The binder covers a largely nonpolar surface of a C-type lectin domain-containing protein from Caenogastropoda, formed by several loops and one face of a short helix. It is a 91-residue, three-helix minibinder whose first helix lies across this surface, with the second at its edge.

Target sequence: MEHVSYLCVFALLFVAANGQQCRDGWTYDAVRGSCYAIPTGAEGNWAEAMGYCSAMSSELAVIESKGEQDFLVNLINKTKASLVHDKDFWIGAVDILEEGVFIWANRLTQVETYFWGQGQPDNAHGRQGCLRMESELGWAWGDGACSSTEYFICEQEAEGR

Starting binder sequence: QDDEFRQLKRKLLQLLIELLIYIEEKKEKIEDGGGDDDDDDEEEELEEAQIMMEQLVTALKRTRKNEINPEKFEKVVKKFEKKFKEIKEVE

Modelled complex:
């Protein structure tokens, strides 16, 4: 009787602590406490991508560590088979206020750690741009024209209140 | 007060990004148009957008100097939103 009651209480606490941390269709990252989504039916310029994520109570992905970068590279590689086009992925950083100084737009904080691909940033699109994870760079970062139509990654806090 | 101010800064930053995208697209449209006589209107719209972008960048940078309160800043944000909407409606 006590063993059954203890297991039921433990199972309920375990389900509450490790239950549905993310919305259906979102991928949980326990180390960062984050949920990510790559919408397979949507592409857009940077502003459209930001608007899509905002409508889902989320933001374009913010990448602050190598572990997070590697997690998202793996997520992209798992998702690619479901995508129709060969495009890059917008993330949440821009250098529109000061060229060469990127900020996480929704957080208003400066990017401290970069994962640039070889030869990046190259400013091929002009002086200011938006950050994306680039196919030809092994999903390392590149700067692109903010008007370019790309896939994108949304992020929100995992349930943990 | 700080939360409200940060939200206004985000709105202005988003407007700035949308304006940058408009400028990029307008430049590409002008280049694809092949130099037709009617490009004068497109070039004027581009110049207006570029001037507005400079004004928005300046406004955002001044918020770091604590020279404007949130209520006054909100009026600035709404003024630029209205101006940008008017620029887009010309199209």
């Amino acid at each position: 009787m006590e063993h059954v009651s203890y297991l039921c209480v433990f199972a309920l606490l375990f389900v509450a602590a490790n239950g549905q941390q993310c919305r259906d269709g979102w991928t949980y990252d326990a180390v960062r406490g984050s949920c990510y989504a790559i919408p397979t039916g949507a592409e857009g310029n940077w502003a459209e991508a930001m608007g899509y994520c905002s409508a889902m109570s989320s933001e374009l992905a913010v990448i602050e560590s190598k572990g997070e970068q590697d997690f998202l590279v793996n997520l992209i590689n798992k998702t690619k088979a479901s995508l129709v086009h060969d495009k890059d992925f917008w993330i949440g950083a821009v250098d529109i206020l000061e060229e060469g100084v990127f900020i996480w737009a929704n957080r208003l904080t400066q990017v401290e750690t970069y994962f640039w691909g070889q030869g990046q940033p190259d400013n091929a699109h002009g002086r200011q741009g938006c950050l994306r994870m680039e196919s030809e760079l092994g999903w390392a970062w590149g700067d692109g024209a903010c008007s370019s139509t790309e896939y994108f990654i949304c992020e929100q806090e995992a349930e943990g209140r | 007060q700080d939360d409200e101010f940060r939200q206004l800064k985000r709105k202005l930053l988003q407007l700035l990004i949308e304006l940058l995208i408009y400028i990029e697209e307008k430049k590409e449209k002008i280049e694809d148009g092949g130099g037709d006589d009617d490009d004068d209107d497109e070039e004027e719209e581009l110049e207006e957008a570029q001037i507005m972008m400079e004004q928005l960048v300046t406004a955002l940078k001044r918020t770091r100097k604590n020279e404007i309160n949130p209520e006054k800043f909100e009026k600035v944000v709404k003024k630029f939103e209205k101006k940008f909407k008017e620029i887009k409606e010309v199209e």

All structures and binding effects described here come from computation, not experiment. Substitutions are always in the binder, and each variant is compared with the working design, the best one up to that point.

The first variant combines R10->K and L16->M in helix 1. R10 hydrogen-bonds to the backbone of target N106 and rests against N106 and L108, while L16 contacts target I96. Relative to the starting design, the pair makes a better predicted binder and becomes the working design. K10 retains both neighbors and a hydrogen bond to N106, and M16 reaches target L97 as well as I96, although binder L20 loses target C146. Flexible methionine may cover the nonpolar loop more fully, but neither substitution is isolated.

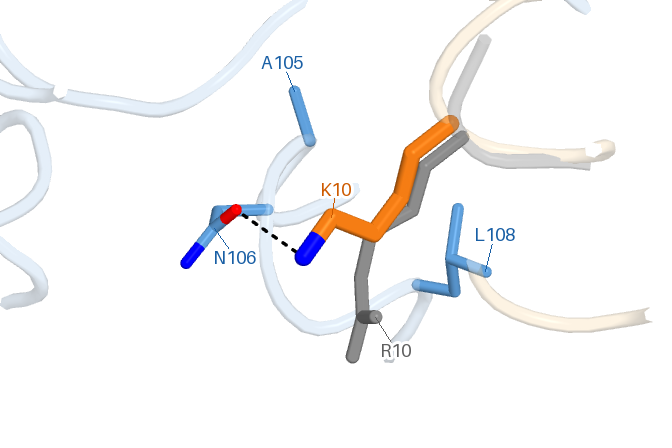
R10->K beside target A105, N106 and L108, with the old side chain gray, the new one orange and target residues blue. In every panel, a dashed line is a polar contact in that particular model; some don't hold up in repeat predictions, and the text doesn't count them.

The next variant pairs E24->L with V57->H. E24 lies against target A145, C146 and S147, hydrogen-bonding to the backbone of the last two and to the S147 side chain; V57, in helix 2, has no stable contact. The modeling suggests that the pair greatly loosens binding. No reliable complex emerges. Leucine cannot form these hydrogen bonds, a plausible cause, though H57 may contribute.

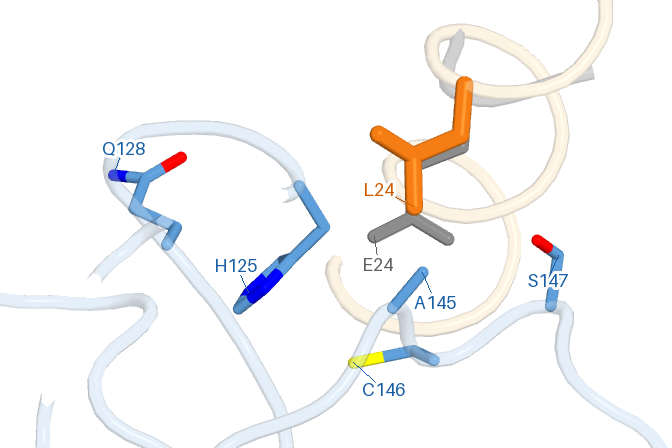
E24->L, superimposed on the earlier design's pose, near target Q128, A145, C146 and S147.

L20->I and I21->Y alter neighbors in helix 1, where L20 touches target I96 and I21 sits among target N45, A47, C146 and S147. After these substitutions, the binder is predicted to hold on far more loosely than the working design, and its placement is uncertain. Tyrosine may be too large for the space around position 21, while branching at position 20 could also disturb the fit.

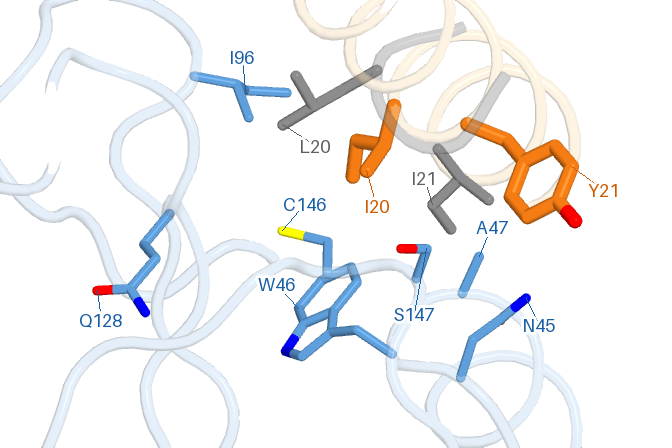
L20->I and I21->Y with target N45, A47, I96, C146 and S147.

R6->D and Q14->G replace residues that now only graze the target, R6 at N106, R107 and L108, and Q14 at A47 and M50. Modeled binding holds steady, and the working design is kept. D6 touches target L108, G14 makes no lasting contact, K10 loses its hydrogen bond to target N106, and L20 regains target C146. Neither original side chain seems to contribute much.

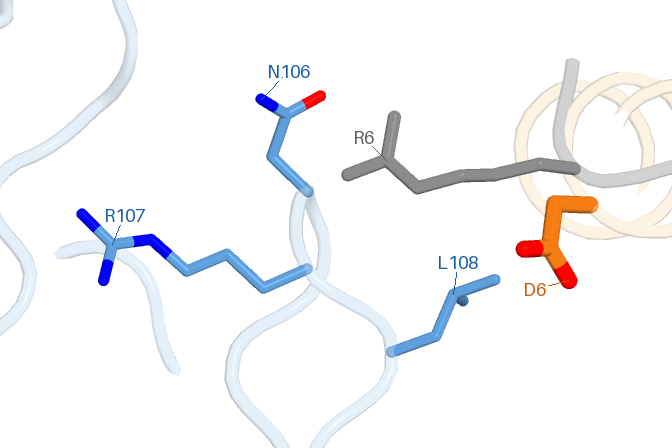
R6->D beside target N106, R107 and L108.

K10->Q changes the partner of target N106 and L108, and I21->F changes the residue between target A47 and C146. Carrying both, the binder forms a much weaker predicted interaction, with no dependable binding position. A second aromatic at position 21 strengthens the suspicion of crowding, although the effect of Q10 cannot be separated.

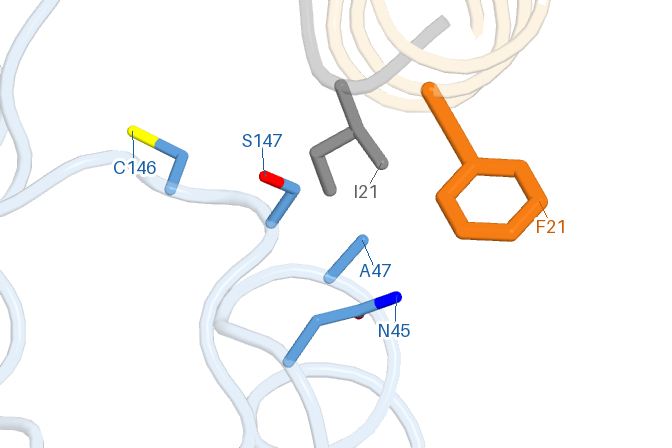
I21->F among target N45, A47, C146 and S147.

E25->Q and E89->A remove negative charges: E25 brushes target S147, and E89, in helix 3, has no persistent contact. Relative to the working design, they yield an equivalent predicted binder and are not retained. Q25 still brushes S147, A89 remains uninvolved, and R6 settles against target L108. Both charges appear peripheral.

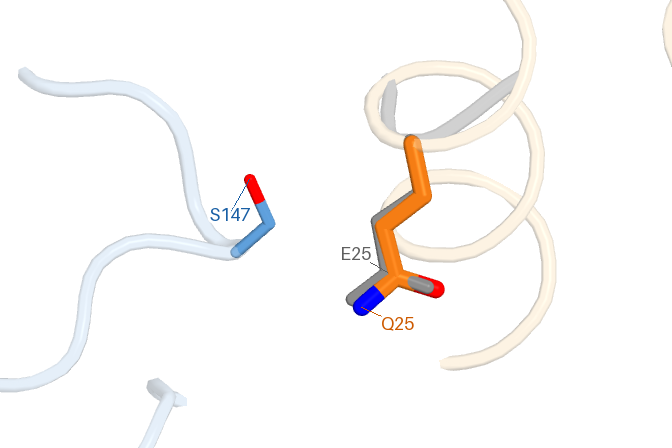
E25->Q next to target S147.

E24->Q alters the residue bonded to target C146 and S147, and comes with K29->R and V57->Q at positions without stable contacts. The modeled complex suggests essentially unchanged binding, so the working design stands. Q24 keeps the backbone hydrogen bonds and the contact with target A145, but not the bond to the S147 side chain. Q57 bonds to the backbone of target I96, and R29 stays uninvolved. Polar reach at position 24 seems more important than charge.

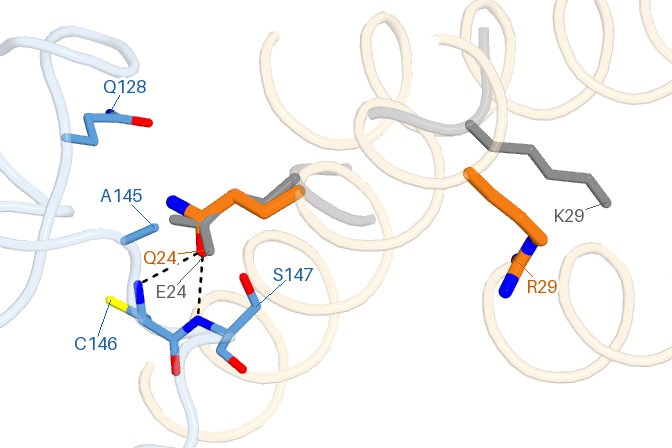
E24->Q and K29->R, with target Q128, A145, C146 and S147.

E24->P and E25->M replace the same hydrogen-bonding glutamate and its neighbor, which skims target S147. After this change, the predicted hold is far looser than that of the working design. The binder has no well-defined placement. Proline cannot supply the side-chain hydrogen bonds and tends to disrupt helices, making it the likelier cause.

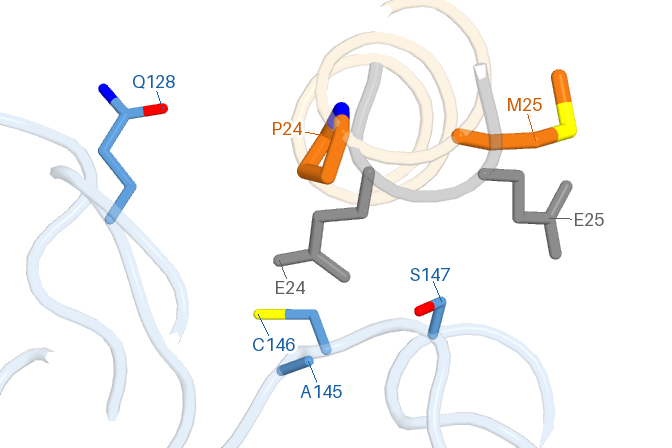
E24->P and E25->M near target A145, C146 and S147.

K10->F, I21->S and L60->E affect three sites: K10 at target N106 and L108, I21 between target A47 and C146, and L60, in helix 2, at target L97. Modeled binding drops sharply. F10 keeps its neighbors but loses the hydrogen bond, S21 only skims target N45, C146 and S147, and E60 puts a charge against nonpolar L97. L20 regains target C146, but each substitution plausibly carries a cost.

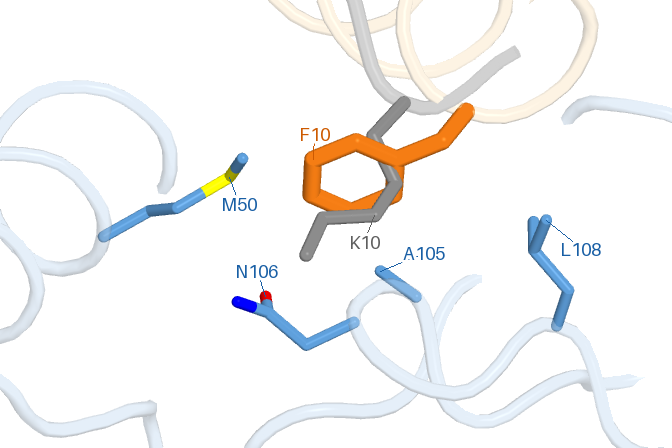
K10->F with target M50, A105, N106 and L108.

E24->A shortens the side chain bonded to target C146 and S147, while L60->F enlarges the one against target L97. Carrying these, the binder forms a weaker predicted interaction than the working design. A24 scarcely reaches S147, whereas F60 still contacts L97, which points to the missing hydrogen bonds.

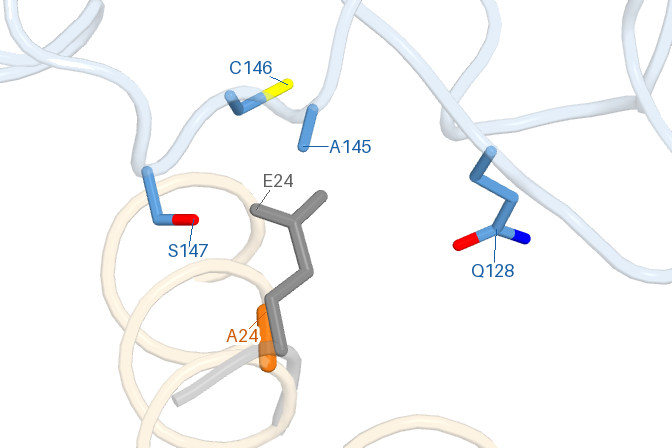
E24->A facing target Q128, A145, C146 and S147.

L20->F, E24->R and L60->I change the residues contacting target I96, the A145 to S147 segment and L97, respectively. Relative to the working design, they make a far poorer predicted binder, and no trustworthy complex is obtained. Arginine cannot accept hydrogen bonds as glutamate does, and phenylalanine may crowd the interface, but the causes remain unresolved.

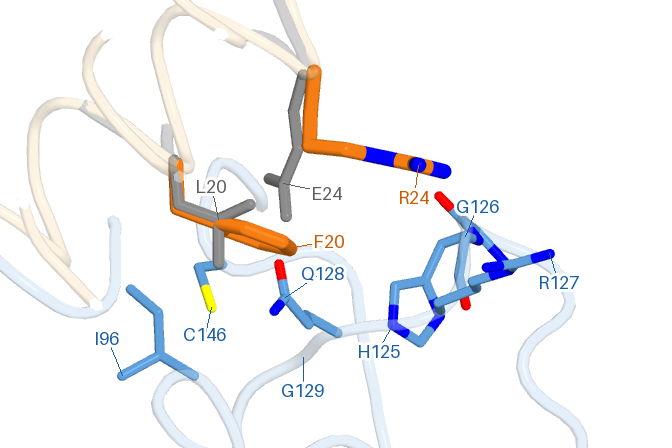
L20->F and E24->R, superimposed on the earlier design's pose, near target I96, R127, Q128 and C146.

Another variant combines K9->Q, Q14->F and V57->Q. K9 rests against target L108, Q14 grazes target A47 and M50, and V57 has no stable contact. The modeled complex suggests tighter binding, and all three substitutions enter the working design. Q9 keeps L108, F14 lies against target W46, M50 and A105, and Q57 hydrogen-bonds to the backbone of target I96. Burial of this nonpolar patch by F14 is the likeliest explanation, since Q57 appeared earlier without a net gain, but no variant isolates it.

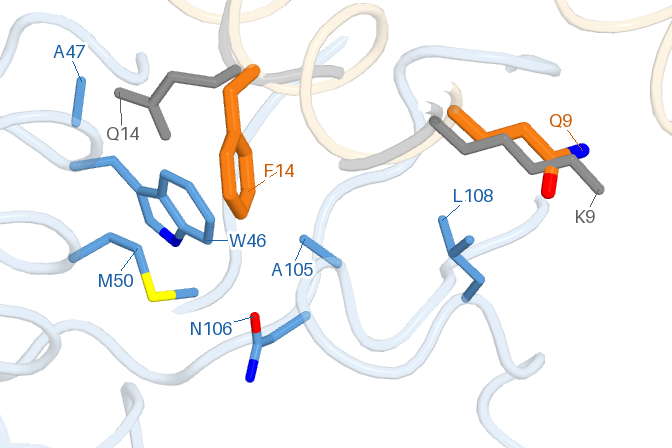
Q14->F and K9->Q with target W46, M50, A105 and L108.

M16->Y, E24->V and K61->F replace the contact with target I96 and L97, the hydrogen bonds to target C146 and S147, and a glancing contact with L97, respectively. After these substitutions, the binder is expected to hold on far more loosely than the new working design. Its position cannot be reliably modeled. Another nonpolar residue at 24 fits the earlier losses, though the added aromatics may also interfere.

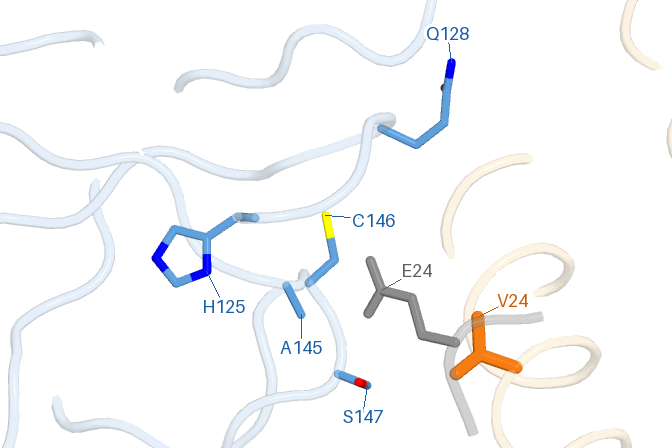
E24->V near target Q128, A145, C146 and S147.

I17->V trims a residue touching target W46 and V94, and K26->A one with no lasting contact. Predicted binding stays about level, and neither is carried forward. V17 keeps W46 and exchanges V94 for target I96. Binder K61 meets target L97, and binder R64 bonds to the backbone of target L108. A slightly smaller nonpolar residue appears adequate at 17.

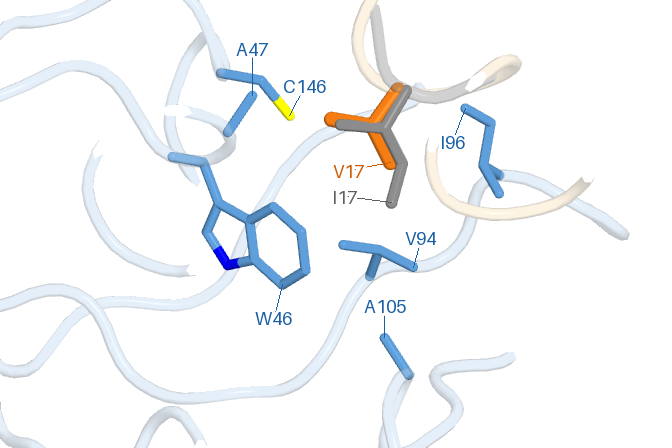
I17->V among target W46, V94, I96 and C146.

E24->Y, M53->D and K61->R change the residues bonded to target C146 and S147, resting against target I96 and grazing target L97, respectively. Carrying them, the binder forms a weaker predicted interaction. Y24 touches target Q128, A145 and S147 without hydrogen bonds, D53 leaves I96 for a salt bridge with target R127, and R61 loses contact. Other contacts shift, with Q57 losing its bond to I96 and I21 losing target A47. The salt bridge apparently does not offset these losses.

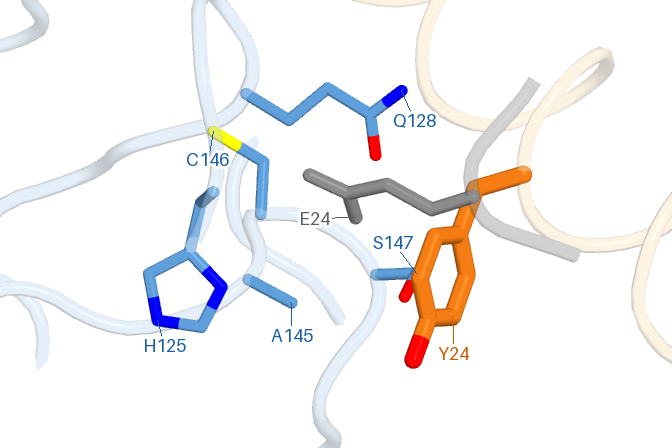
E24->Y with target H125, Q128, A145, C146 and S147.

E24->Q revisits the glutamate at target C146 and S147, now with G34->T in a loop and V76->L in helix 3, neither in stable contact. Relative to the working design, the result is an equivalent predicted binder and is not adopted. Q24 bonds to the backbone of target Q128, C146 and S147, while T34 and L76 stay uninvolved. The negative charge again seems dispensable.

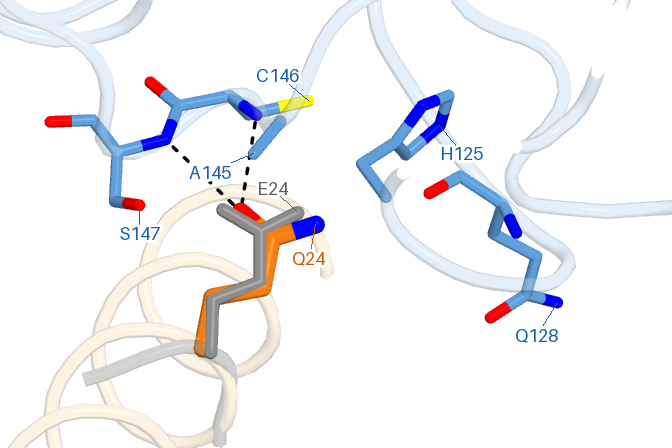
E24->Q beside target Q128, A145, C146 and S147.

I17->V is also combined with I21->T; I17 touches target W46 and V94, and I21 touches target N45, A47, C146 and S147. The modeled complex suggests little change in binding, and the working design is kept. V17 contacts W46 and C146, T21 retains only S147, and K61 meets target L97. Threonine may preserve enough of isoleucine's branched shape, though the contacts do not explain why their loss costs so little.

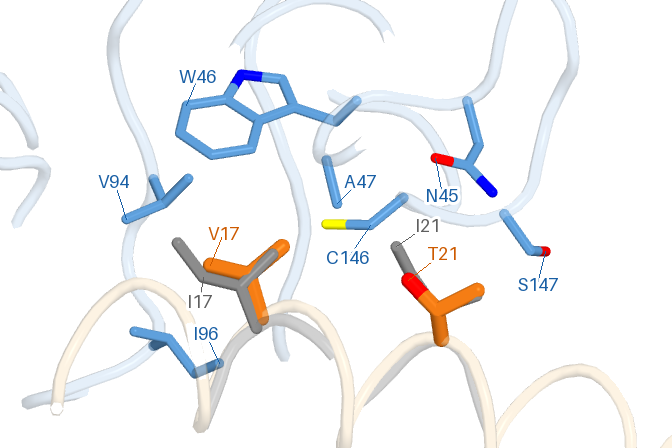
I17->V and I21->T with target N45, W46, A47, V94, C146 and S147.

The best design overall carries K9->Q, R10->K, Q14->F, L16->M and V57->Q. Its predicted binding is far better than that of the starting design, and its interface is modeled with confidence.

Final binder sequence: QDDEFRQLQKKLLFLMIELLIYIEEKKEKIEDGGGDDDDDDEEEELEEAQIMMEQLQTALKRTRKNEINPEKFEKVVKKFEKKFKEIKEVE

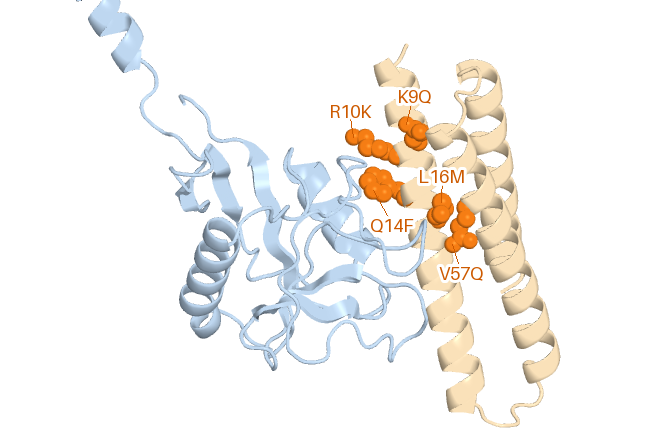
The final complex, with the target pale blue, the binder pale orange and side chains that differ from the start as orange spheres.

For this target, the predictions favor a nonpolar stripe along helix 1 with hydrogen bonds at either end. Binder L13 covers target I103 and A105, an aromatic at 14 covers target W46 and M50, M16 and L20 meet target I96, and isoleucine or valine at 17 meets W46. Position 21 suits a compact branched residue, isoleucine or threonine. At one end, K10 bonds to target N106; at the other, glutamate or glutamine at 24 bonds to the backbone of target C146 and S147. From helix 2, nonpolar M53 and L60 flank target I96 and L97, with Q57 bonding to the I96 backbone.

The predictions most consistently disfavor losing the hydrogen bonds at 24. They also argue against aromatics or serine at 21 and, more tentatively, against replacing L20 or placing acidic residues at 53 and 60. Because every variant carries several substitutions, these individual preferences remain inferences.